# Antibody variants against a Sel1 repeat family protein

Our target is a Sel1 repeat family protein from Flavobacterium pectinovorum: MNTYKETRGILLMLYSEVELSEEKKLTFYNEYIYKIRKLAYSGNTDAQYDLAQHYEDIGFLGDPNPCFNNSKRFYWYLKAAKNNNGAAYNNLADLTERGDGCEMDLNKALDYYKKSMELGDALGKKNYKKMLRDLNKGGIYNAL

Our starting antibody Fv, numbered sequentially along each chain, is: VH: QVQLVESGPGRVKPSQTLSLTCTVSGDSYYNYHIKLNWIRQPAGKELEWIGRIFGNGIPAYNPSLKSRVTISVDRSKNEFSLTLNSVTAADTAVYFCGRGIGRGKIGYWGQGTLVTVSS VL: AIQMTQSPSTLSASVGDRVTITCRASQDVYKRVAWYQQKPGKAPKLLIYDASKLQSGVPTRFSGSGSGTEFTLTISSLQPDDFASYYCQQSRRRETFGRGTKVEIK

Backbone model:
């Protein structure tokens, strides 16, 4: 089984200014995703995060990403977050705040941002503080 | 929603290093397939792409500037930077940062910041 | 580097005119061309991407076509807001811009 580091090297090569045809770039990207999927199912946290990124609305294949899948990106962010990936918690929180691929739940979103911050993620920290300010202004806290 | 703001000194002396920062705001979310670009435009002249970087740190540069340019990203601050060494008057321009995808459009632009290279 | 040759450099037109701007790439860029509008003192605004796809919020009087090495931007009926400079950009490799076309009031 290839290591995550070796597999990530394929993506890094594709994002450099390498002289490859579009057909060859697609072949390498498909190889990358095949290997990432195997690593993600075996529990590799970084691969789980990268697989969620593959399902994003903007991806390697374009904007819109033809591989976009709202339920699958949520699933793989959740897997990575539960394995202590702070960036995955941040993205999971954003999706939960908007009800995108899941039921909207502001309390759960706030908790996910907090967990992201506690894992040292800078966006999670910024977003946690922003969401606290917004909830304080929105009147929901006034009713509490 | 997403906003980009360039910051840095408006004036740099010849032979010194120009350093600019682009702060990305309104973006609450990570996607490393998105690229961040630096583009410049001398007064009354064409747009010139300087280079770009993906969220995973892979840069690419305009070959005419490559020997003098560095682009980097600080994920902890949600910022990316431009360093251009050994500047001359020819480097006087409005500098823009822009956000797009790796093989496509630049959909979000900063307002630009004028950098003047003068004694 | 892939050069983008844009023509004309300046175009004089009246409101209601059909305006066509062309861009030629020095190499095959497939459909990886974008078109931008820029007004003085402002950042460029994306109009067209992937040669022919209209960016959200852009009026339908703007259209793009082409593939390979030849591309066009068309404004079907010029409006007062359309007097600006227009740039093509290839995104196949190490992005380059055309020199621009200034659309001026006749």
């Amino acid at each position: 089984m290839n290591t995550y580091k070796e597999t990530r090297g394929i993506l890094l090569m594709l994002y450099s200014e390498v002289e490859l045809s579009e057909e060859k770039k697609l072949t390498f990207y498909n190889e990358y995703i095949y290997k990432i999927r195997k690593l993600a199912y075996s529990g590799n946290t970084d691969a789980q995060y990268d697989l969620a990124q593959h399902y994003e609305d903007i991806g390697f294949l374009g904007d819109p990403n033809p591989c976009f899948n709202n339920s699958k990106r949520f699933y793989w962010y959740l897997k990575a977050a539960k394995n202590n990936n702070g960036a995955a918690y941040n993205n999971l929180a954003d999706l939960t705040e908007r009800g995108d691929g899941c039921e909207m739940d502001l309390n759960k979103a706030l908790d996910y941002y907090k967990k992201s911050m506690e894992l040292g993620d800078a966006l999670g920290k910024k977003n946690y503080k922003k969401m606290l300010r917004d909830l304080n202004k929105g009147g929901i806290y006034n009713a509490l | 929603q997403v906003q980009l703001v360039e910051s840095g000194p408006g004036r740099v002396k010849p032979s010194q290093t120009l350093s600019l920062t682009c702060t990305v705001s309104g973006d609450s979310y990570y996607n490393y397939h998105i690229k961040l670009n630096w583009i410049r435009q001398p007064a009354g002249k064409e747009l010139e792409w300087i280079g770009r970087i993906f969220g995973n740190g892979i840069p690419a540069y305009n070959p005419s500037l490559k020997s003098r340019v560095t682009i980097s990203v600080d994920r902890s601050k949600n910022e990316f930077s431009l360093t251009l060494n050994s500047v001359t008057a020819a480097d006087t321009a409005v500098y823009f940062c822009g956000r797009g995808i790796g093989r496509g459009k630049i959909g979000y632009w900063g307002q630009g910041t004028l950098v003047t290279v003068s004694s | 580097a892939i050069q983008m040759t844009q023509s004309p450099s300046t175009l004089s037109a009246s409101v209601g005119d059909r305006v066509t701007i062309t861009c030629r790439a020095s190499q095959d860029v497939y459909k990886r061309v974008a078109w931008y509008q820029q007004k003085p003192g402002k950042a460029p605004k994306l109009l067209i991407y992937d040669a022919s796809k209209l960016q959200s919020g852009v009026p339908t009087r703007f259209s793009g076509s082409g593939s390979g090495t030849e591309f066009t931007l068309t404004i079907s009926s010029l409006q007062p807001d359309d007097f600006a400079s227009y740039y093509c950009q290839q995104s196949r490799r190490r992005e380059t811009f055309g020199r621009g076309t200034k659309v001026e009031i006749k």

Every structure and outcome here is computed rather than measured, so real binding may differ.

## Heavy-chain N31R

We begin with N to R at heavy-chain position 31, which leaves the predicted hold on the target about as it was. In CDR-H1, the asparagine lies against target E56 and hydrogen-bonds to the backbone of I58. Arginine trades these for a salt bridge with target D57, apparently an even exchange. The starting design remains the incumbent, our best so far.

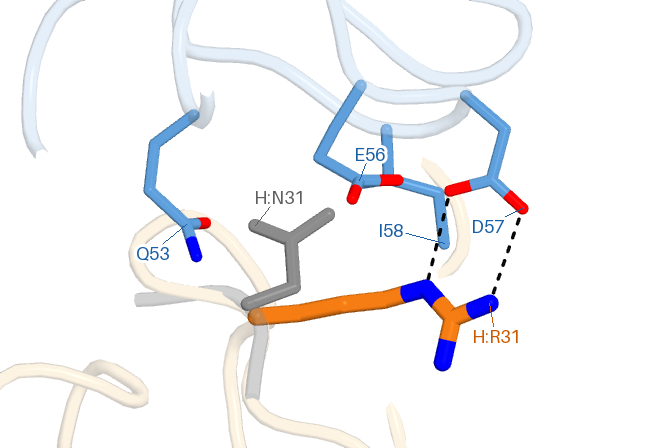
Heavy-chain N31R beside target Q53, E56, D57 and I58, with the old side chain gray, the new one orange and target residues blue. These views use one predicted model apiece and draw its polar contacts as dashes; the text counts only contacts that most of the models share.

## Heavy-chain Y29V, N31T and Y32R

Once we change heavy-chain Y to V at position 29, N to T at 31 and Y to R at 32, the modelled interaction is severely undermined. Valine loses the tyrosine's contacts with target E56, N91, D94 and L95, and threonine only grazes Q53. Arginine pairs with target D50 but gives up packing against L11 and Y49. The pose shifts, and we cannot apportion the blame. We keep the incumbent.

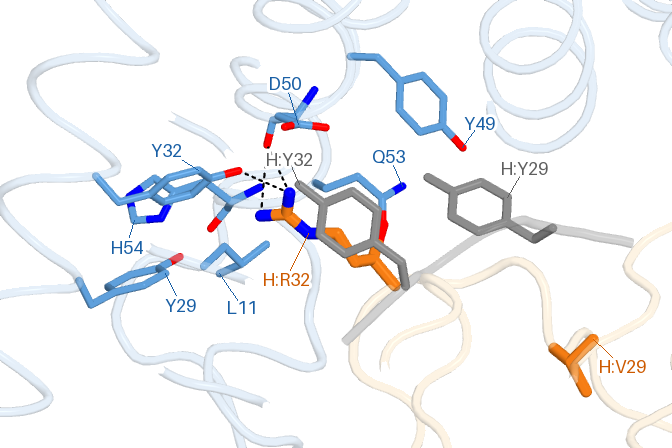
Heavy-chain Y32R and Y29V, with target L11, Y49, D50 and Q53.

## Heavy-chain D27P and A60I, light-chain R32T

Changing heavy-chain D to P at position 27 and A to I at 60, with light-chain R to T at 32, is a predicted loss for binding. Position 27 has little contact to lose, and isoleucine extends its CDR-H2 packing from target E17 to S16. Threonine drops the salt bridge to target E22, while heavy-chain H33 loses contact with Q53. No single cause stands out, and we discard the variant.

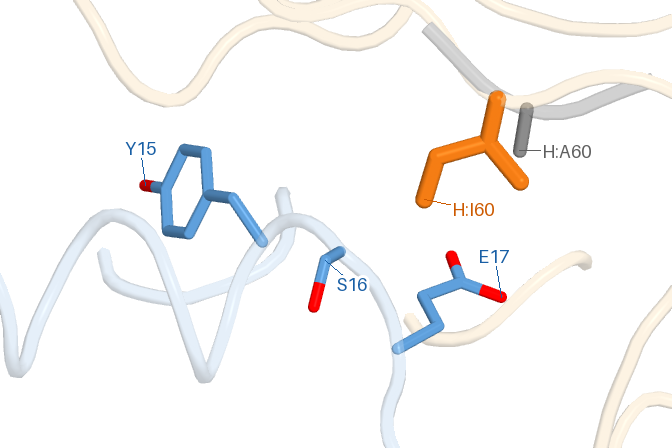
Heavy-chain A60I beside target Y15, S16 and E17.

## Heavy-chain F54Y, light-chain Y30V and R32M

Next, F to Y at heavy-chain position 54, with light-chain Y to V at 30 and R to M at 32, leaves the computed grip much the same. The new tyrosine still rests on target Y15 and also reaches L61. Both light-chain positions let go of target E22, which suggests that these contacts are dispensable. The incumbent stays.

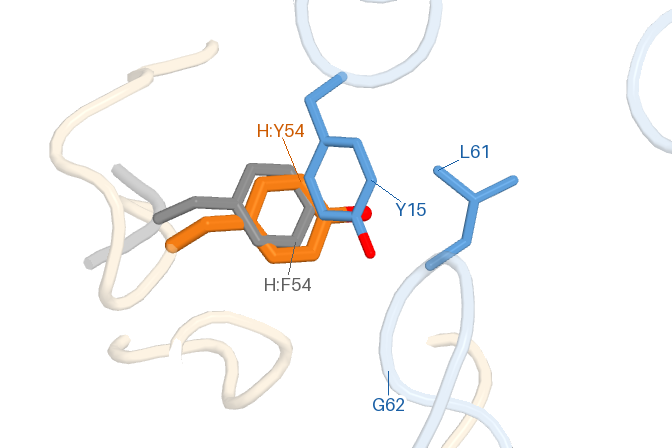
Heavy-chain F54Y near target Y15, L61 and G62.

## Heavy-chain R52F

With R to F at heavy-chain position 52, the interaction is expected to be preserved. Arginine forms a salt bridge with target E17 and a hydrogen bond to the Y15 backbone; phenylalanine makes no lasting contact. Exposed charge pairs often contribute little because water competes for them, which may apply here. We retain the arginine.

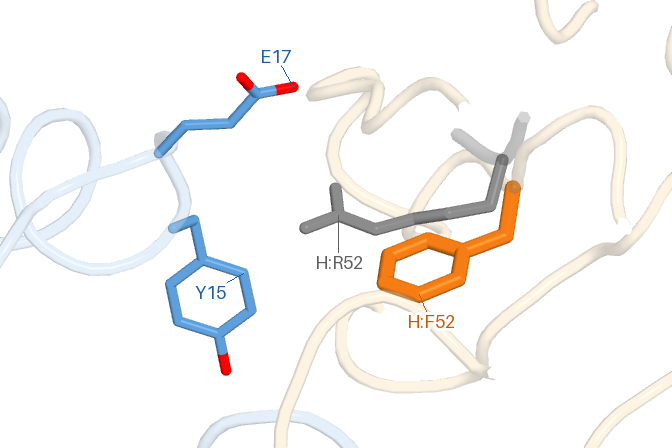
Heavy-chain R52F with target Y15 and E17.

## Heavy-chain F54Y

On its own, F to Y at heavy-chain position 54 is binding-neutral in the prediction. Either ring packs against target Y15, and the added hydroxyl finds no partner on the target. Phenylalanine stays.

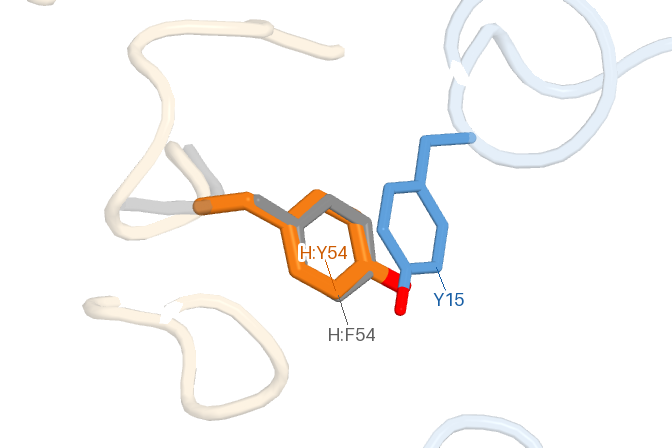
Heavy-chain F54Y beside target Y15.

## Heavy-chain Y29A and I58V, light-chain R93L

Now heavy-chain Y to A at position 29 and I to V at 58, with light-chain R to L at 93, leave the predicted hold tighter. Alanine keeps only the packing against target D94, valine preserves that against L12, Y15 and S16, and leucine gives up the salt bridge to E19.

Those contacts don't explain a gain. Elsewhere, heavy-chain H33 picks up packing on target I58 and heavy-chain F54 reaches L61, so the loops may settle better. All three substitutions enter the new incumbent.

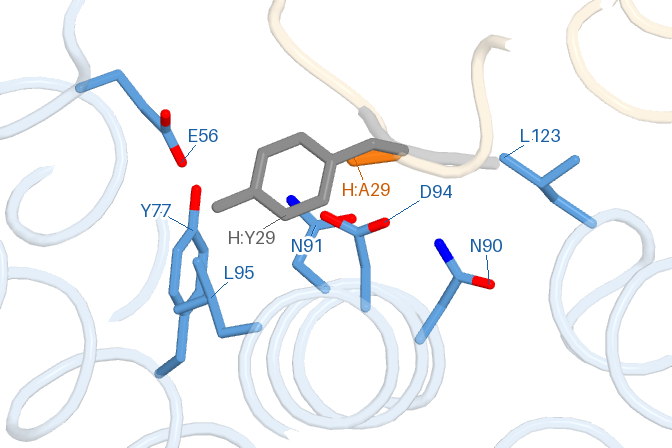
Heavy-chain Y29A among target E56, N91, D94 and L95.

## Heavy-chain A60L, light-chain Y30F and R92S

After A to L at heavy-chain position 60, with light-chain Y to F at 30 and R to S at 92, the modelled interaction is essentially preserved. Leucine touches target E17 just as alanine does. Phenylalanine loses contact with target E22, and neither residue at 92 engages the target. These positions seem peripheral, and the incumbent stands.

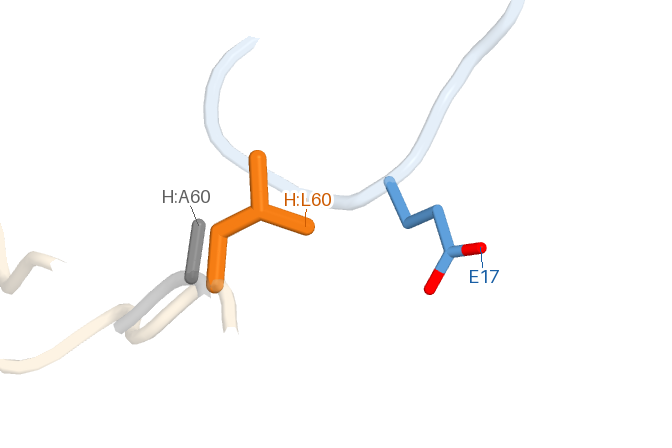
Heavy-chain A60L beside target E17.

## Heavy-chain Y30M, H33Y and R103G

Changing heavy-chain Y to M at position 30, H to Y at 33 and R to G at 103 is a large predicted loss for binding. Methionine loses everything tyrosine holds, including backbone hydrogen bonds to target Q53 and N91 and packing around L123. At 33, tyrosine packs on target Y15 and F60 but lacks histidine's hydrogen bonds to Y15 and the Q53 and G59 backbones. Glycine keeps the backbone bond to target G62 but leaves P64.

The CDR-H1 losses are the likelier cause, though this variant cannot prove it. We carry nothing forward.

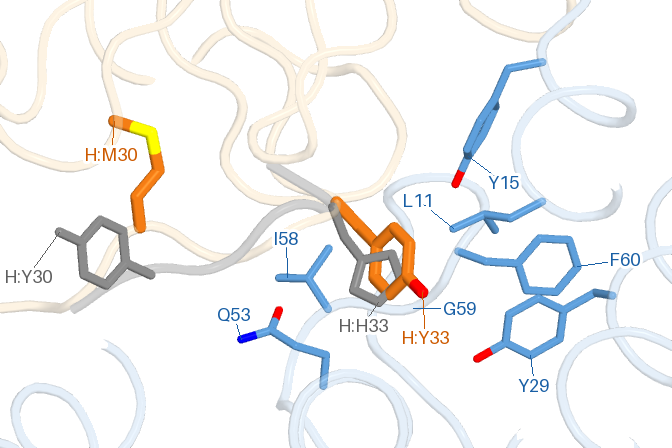
Heavy-chain H33Y and Y30M, with target Y15, Q53, I58, G59 and F60.

## Heavy-chain A29R, Y30Q and N56L

Heavy-chain A to R at position 29, Y to Q at 30 and N to L at 56 leave the computed grip tighter. Where alanine touches only target D94, arginine forms salt bridges with E56, D57 and D94. That acidic cluster plausibly outweighs the nearby positive charges of target R73 and R98.

Glutamine packs less than tyrosine but preserves the backbone bonds to target Q53 and N91. Leucine turns a glancing contact into hydrophobic packing on target L11 and Y15. The three share the credit and join the incumbent.

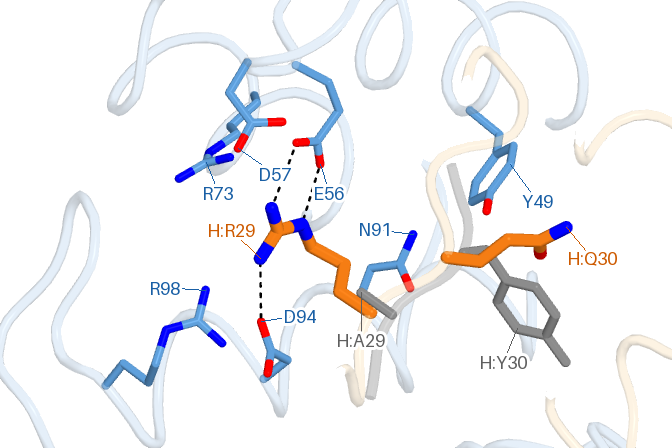
Heavy-chain Y30Q and A29R near target E56, D57, R73, N91, D94 and R98.

## Heavy-chain R103G

Once R to G at heavy-chain position 103 is made alone, the predicted interaction is strengthened. In CDR-H3, the arginine's backbone bond to target D63 gives way to a backbone-to-backbone bond with G62, and heavy-chain H33 regains its bond to target G59. Glycine's flexibility may help the loop meet this target strand. The result also supports blaming CDR-H1 in the earlier variant containing this glycine. This is our new incumbent.

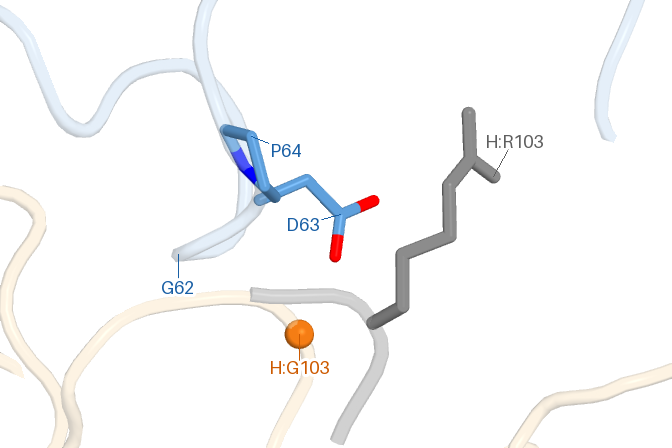
Heavy-chain R103G beside target G62, D63 and P64.

## Heavy-chain Q30E

Q to E at heavy-chain position 30 is expected to be binding-neutral. Glutamate exchanges packing on target L123 for a hydrogen bond to Y49, while the backbone bonds to Q53 and N91 persist. Those bonds may matter more than the side chain's charge. We keep glutamine.

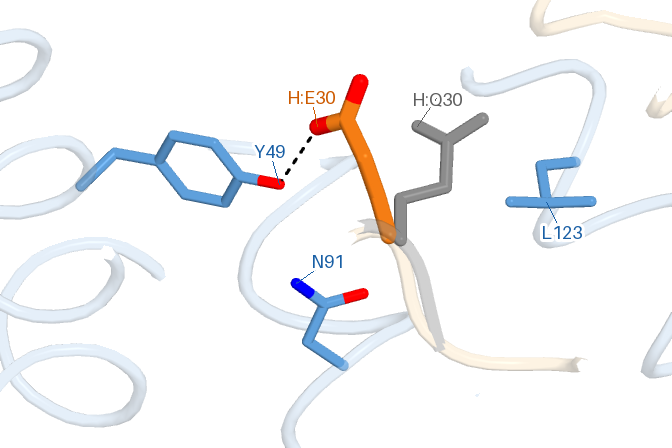
Heavy-chain Q30E with target Y49, N91 and L123.

## Heavy-chain S28I, R29L and F54L

Heavy-chain S to I at position 28, R to L at 29 and F to L at 54 leave the modelled hold far looser. Isoleucine touches target L123 but loses serine's hydrogen bonds to N90, D94 and N127. Leucine at 29 abandons the acidic cluster, and leucine at 54 keeps target Y15 but loses L61. Hydrophobic side chains probably suit the polar site around 28 and 29 poorly, although no substitution is isolated. The incumbent stays.

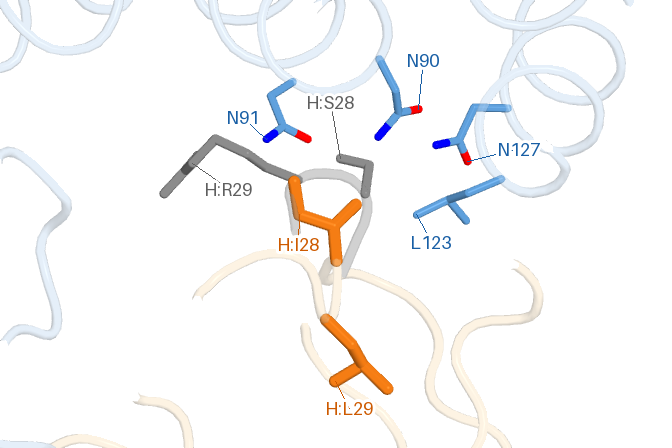
Heavy-chain R29L and S28I near target N90, N91, L123 and N127, with the old binder laid onto the new pose.

## Heavy-chain H33N, R52K and G102W

With heavy-chain H to N at position 33, R to K at 52 and G to W at 102, the computed interaction is undermined. Asparagine still hydrogen-bonds to target Y15 and G59, but loses the ring's packing and the bond to Q53. Lysine keeps the salt bridge to target E17. Tryptophan adds packing on target L14, Y15, F60 and L61 where glycine scarcely reaches the target, yet heavy-chain F54 loses L61. Added bulk may simply displace useful contacts. We discard the variant.

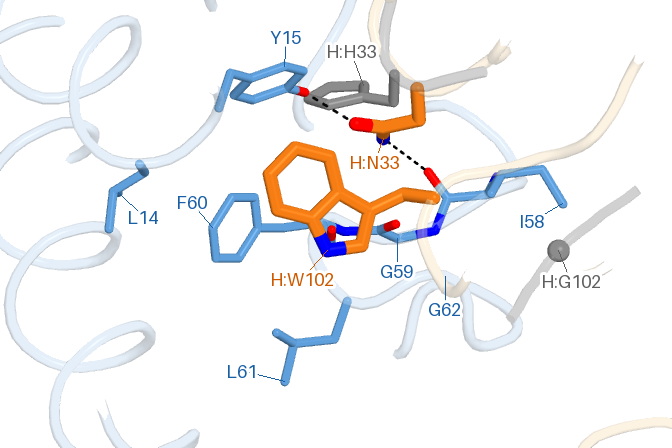
Heavy-chain H33N and G102W among target L14, Y15, I58, G59, F60 and L61.

## Heavy-chain N31S

N to S at heavy-chain position 31 is a predicted loss for binding. Asparagine packs on target E56 and hydrogen-bonds to D57 and the I58 backbone; serine merely brushes Q53 and I58. Heavy-chain R29 also loses its salt bridge to target D57. Since arginine is tolerated at 31 in the starting design, we infer that this position needs a polar side chain with enough reach. Asparagine stays.

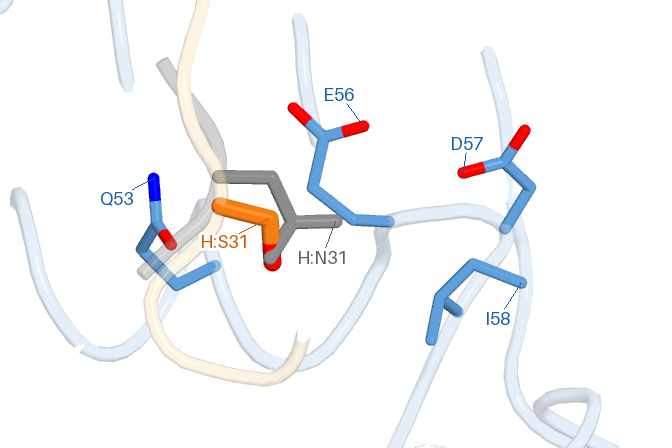
Heavy-chain N31S beside target Q53, E56, D57 and I58.

## Heavy-chain N31S, Y32R and F54S

Heavy-chain N to S at position 31, Y to R at 32 and F to S at 54 leave the predicted grip much looser. Serine at 31 again loses asparagine's bonds, and serine at 54 loses target L61. Arginine pairs with target D50 but leaves L11 and approaches the like charge of R8. The pose shifts, as in the other variant with this arginine, although both also alter position 31. The incumbent stands.

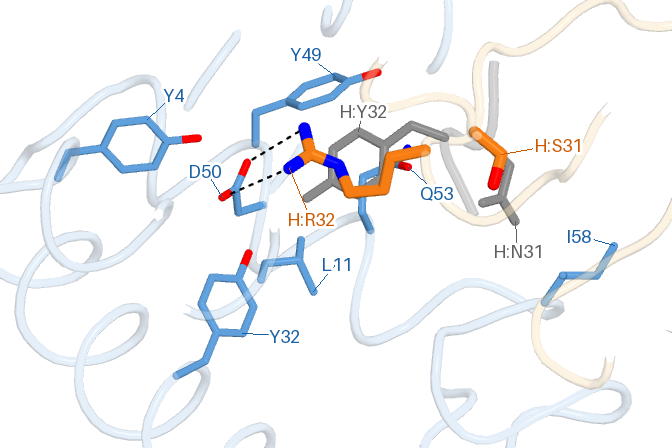
Heavy-chain Y32R and N31S near target L11, Y49, D50, Q53 and I58.

## What this target wants

Our best design carries heavy-chain R29, Q30, L56, V58 and G103 with light-chain L93. It is predicted to bind far better than the start, with a confidently modelled interface.

Its sequence is: VH: QVQLVESGPGRVKPSQTLSLTCTVSGDSRQNYHIKLNWIRQPAGKELEWIGRIFGLGVPAYNPSLKSRVTISVDRSKNEFSLTLNSVTAADTAVYFCGRGIGGGKIGYWGQGTLVTVSS VL: AIQMTQSPSTLSASVGDRVTITCRASQDVYKRVAWYQQKPGKAPKLLIYDASKLQSGVPTRFSGSGSGTEFTLTISSLQPDDFASYYCQQSRLRETFGRGTKVEIK

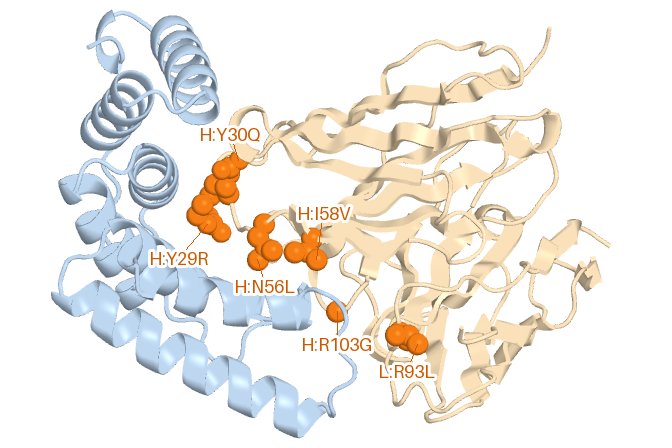
The final complex, with the target pale blue, the binder pale orange and side chains that differ from the start as orange spheres.

The predictions favor an interface carried by heavy-chain CDR-H1. They favor serine at 28 for hydrogen bonding, arginine at 29 facing target E56, D57 and D94, and glutamine or glutamate at 30 with its backbone bonded to target Q53 and N91. Position 31 does best with a polar side chain longer than serine. Tyrosine at 32 combines packing with a bond to target D50, and histidine at 33 links target Y15 to the strand around G59.

Elsewhere on the heavy chain, they favor an aromatic ring at 54 and aliphatic residues at 56 and 58 around target Y15, plus glycine at 103 against target G62. The salt bridges from heavy-chain 52 and light-chain 32 and 93 appear expendable.

The clearest thing to avoid is serine at heavy-chain 31. On evidence from combined substitutions, the predictions also discourage large hydrophobic residues in place of heavy-chain S28 and R29, methionine at 30, arginine at 32, replacing histidine at 33, and tryptophan at 102.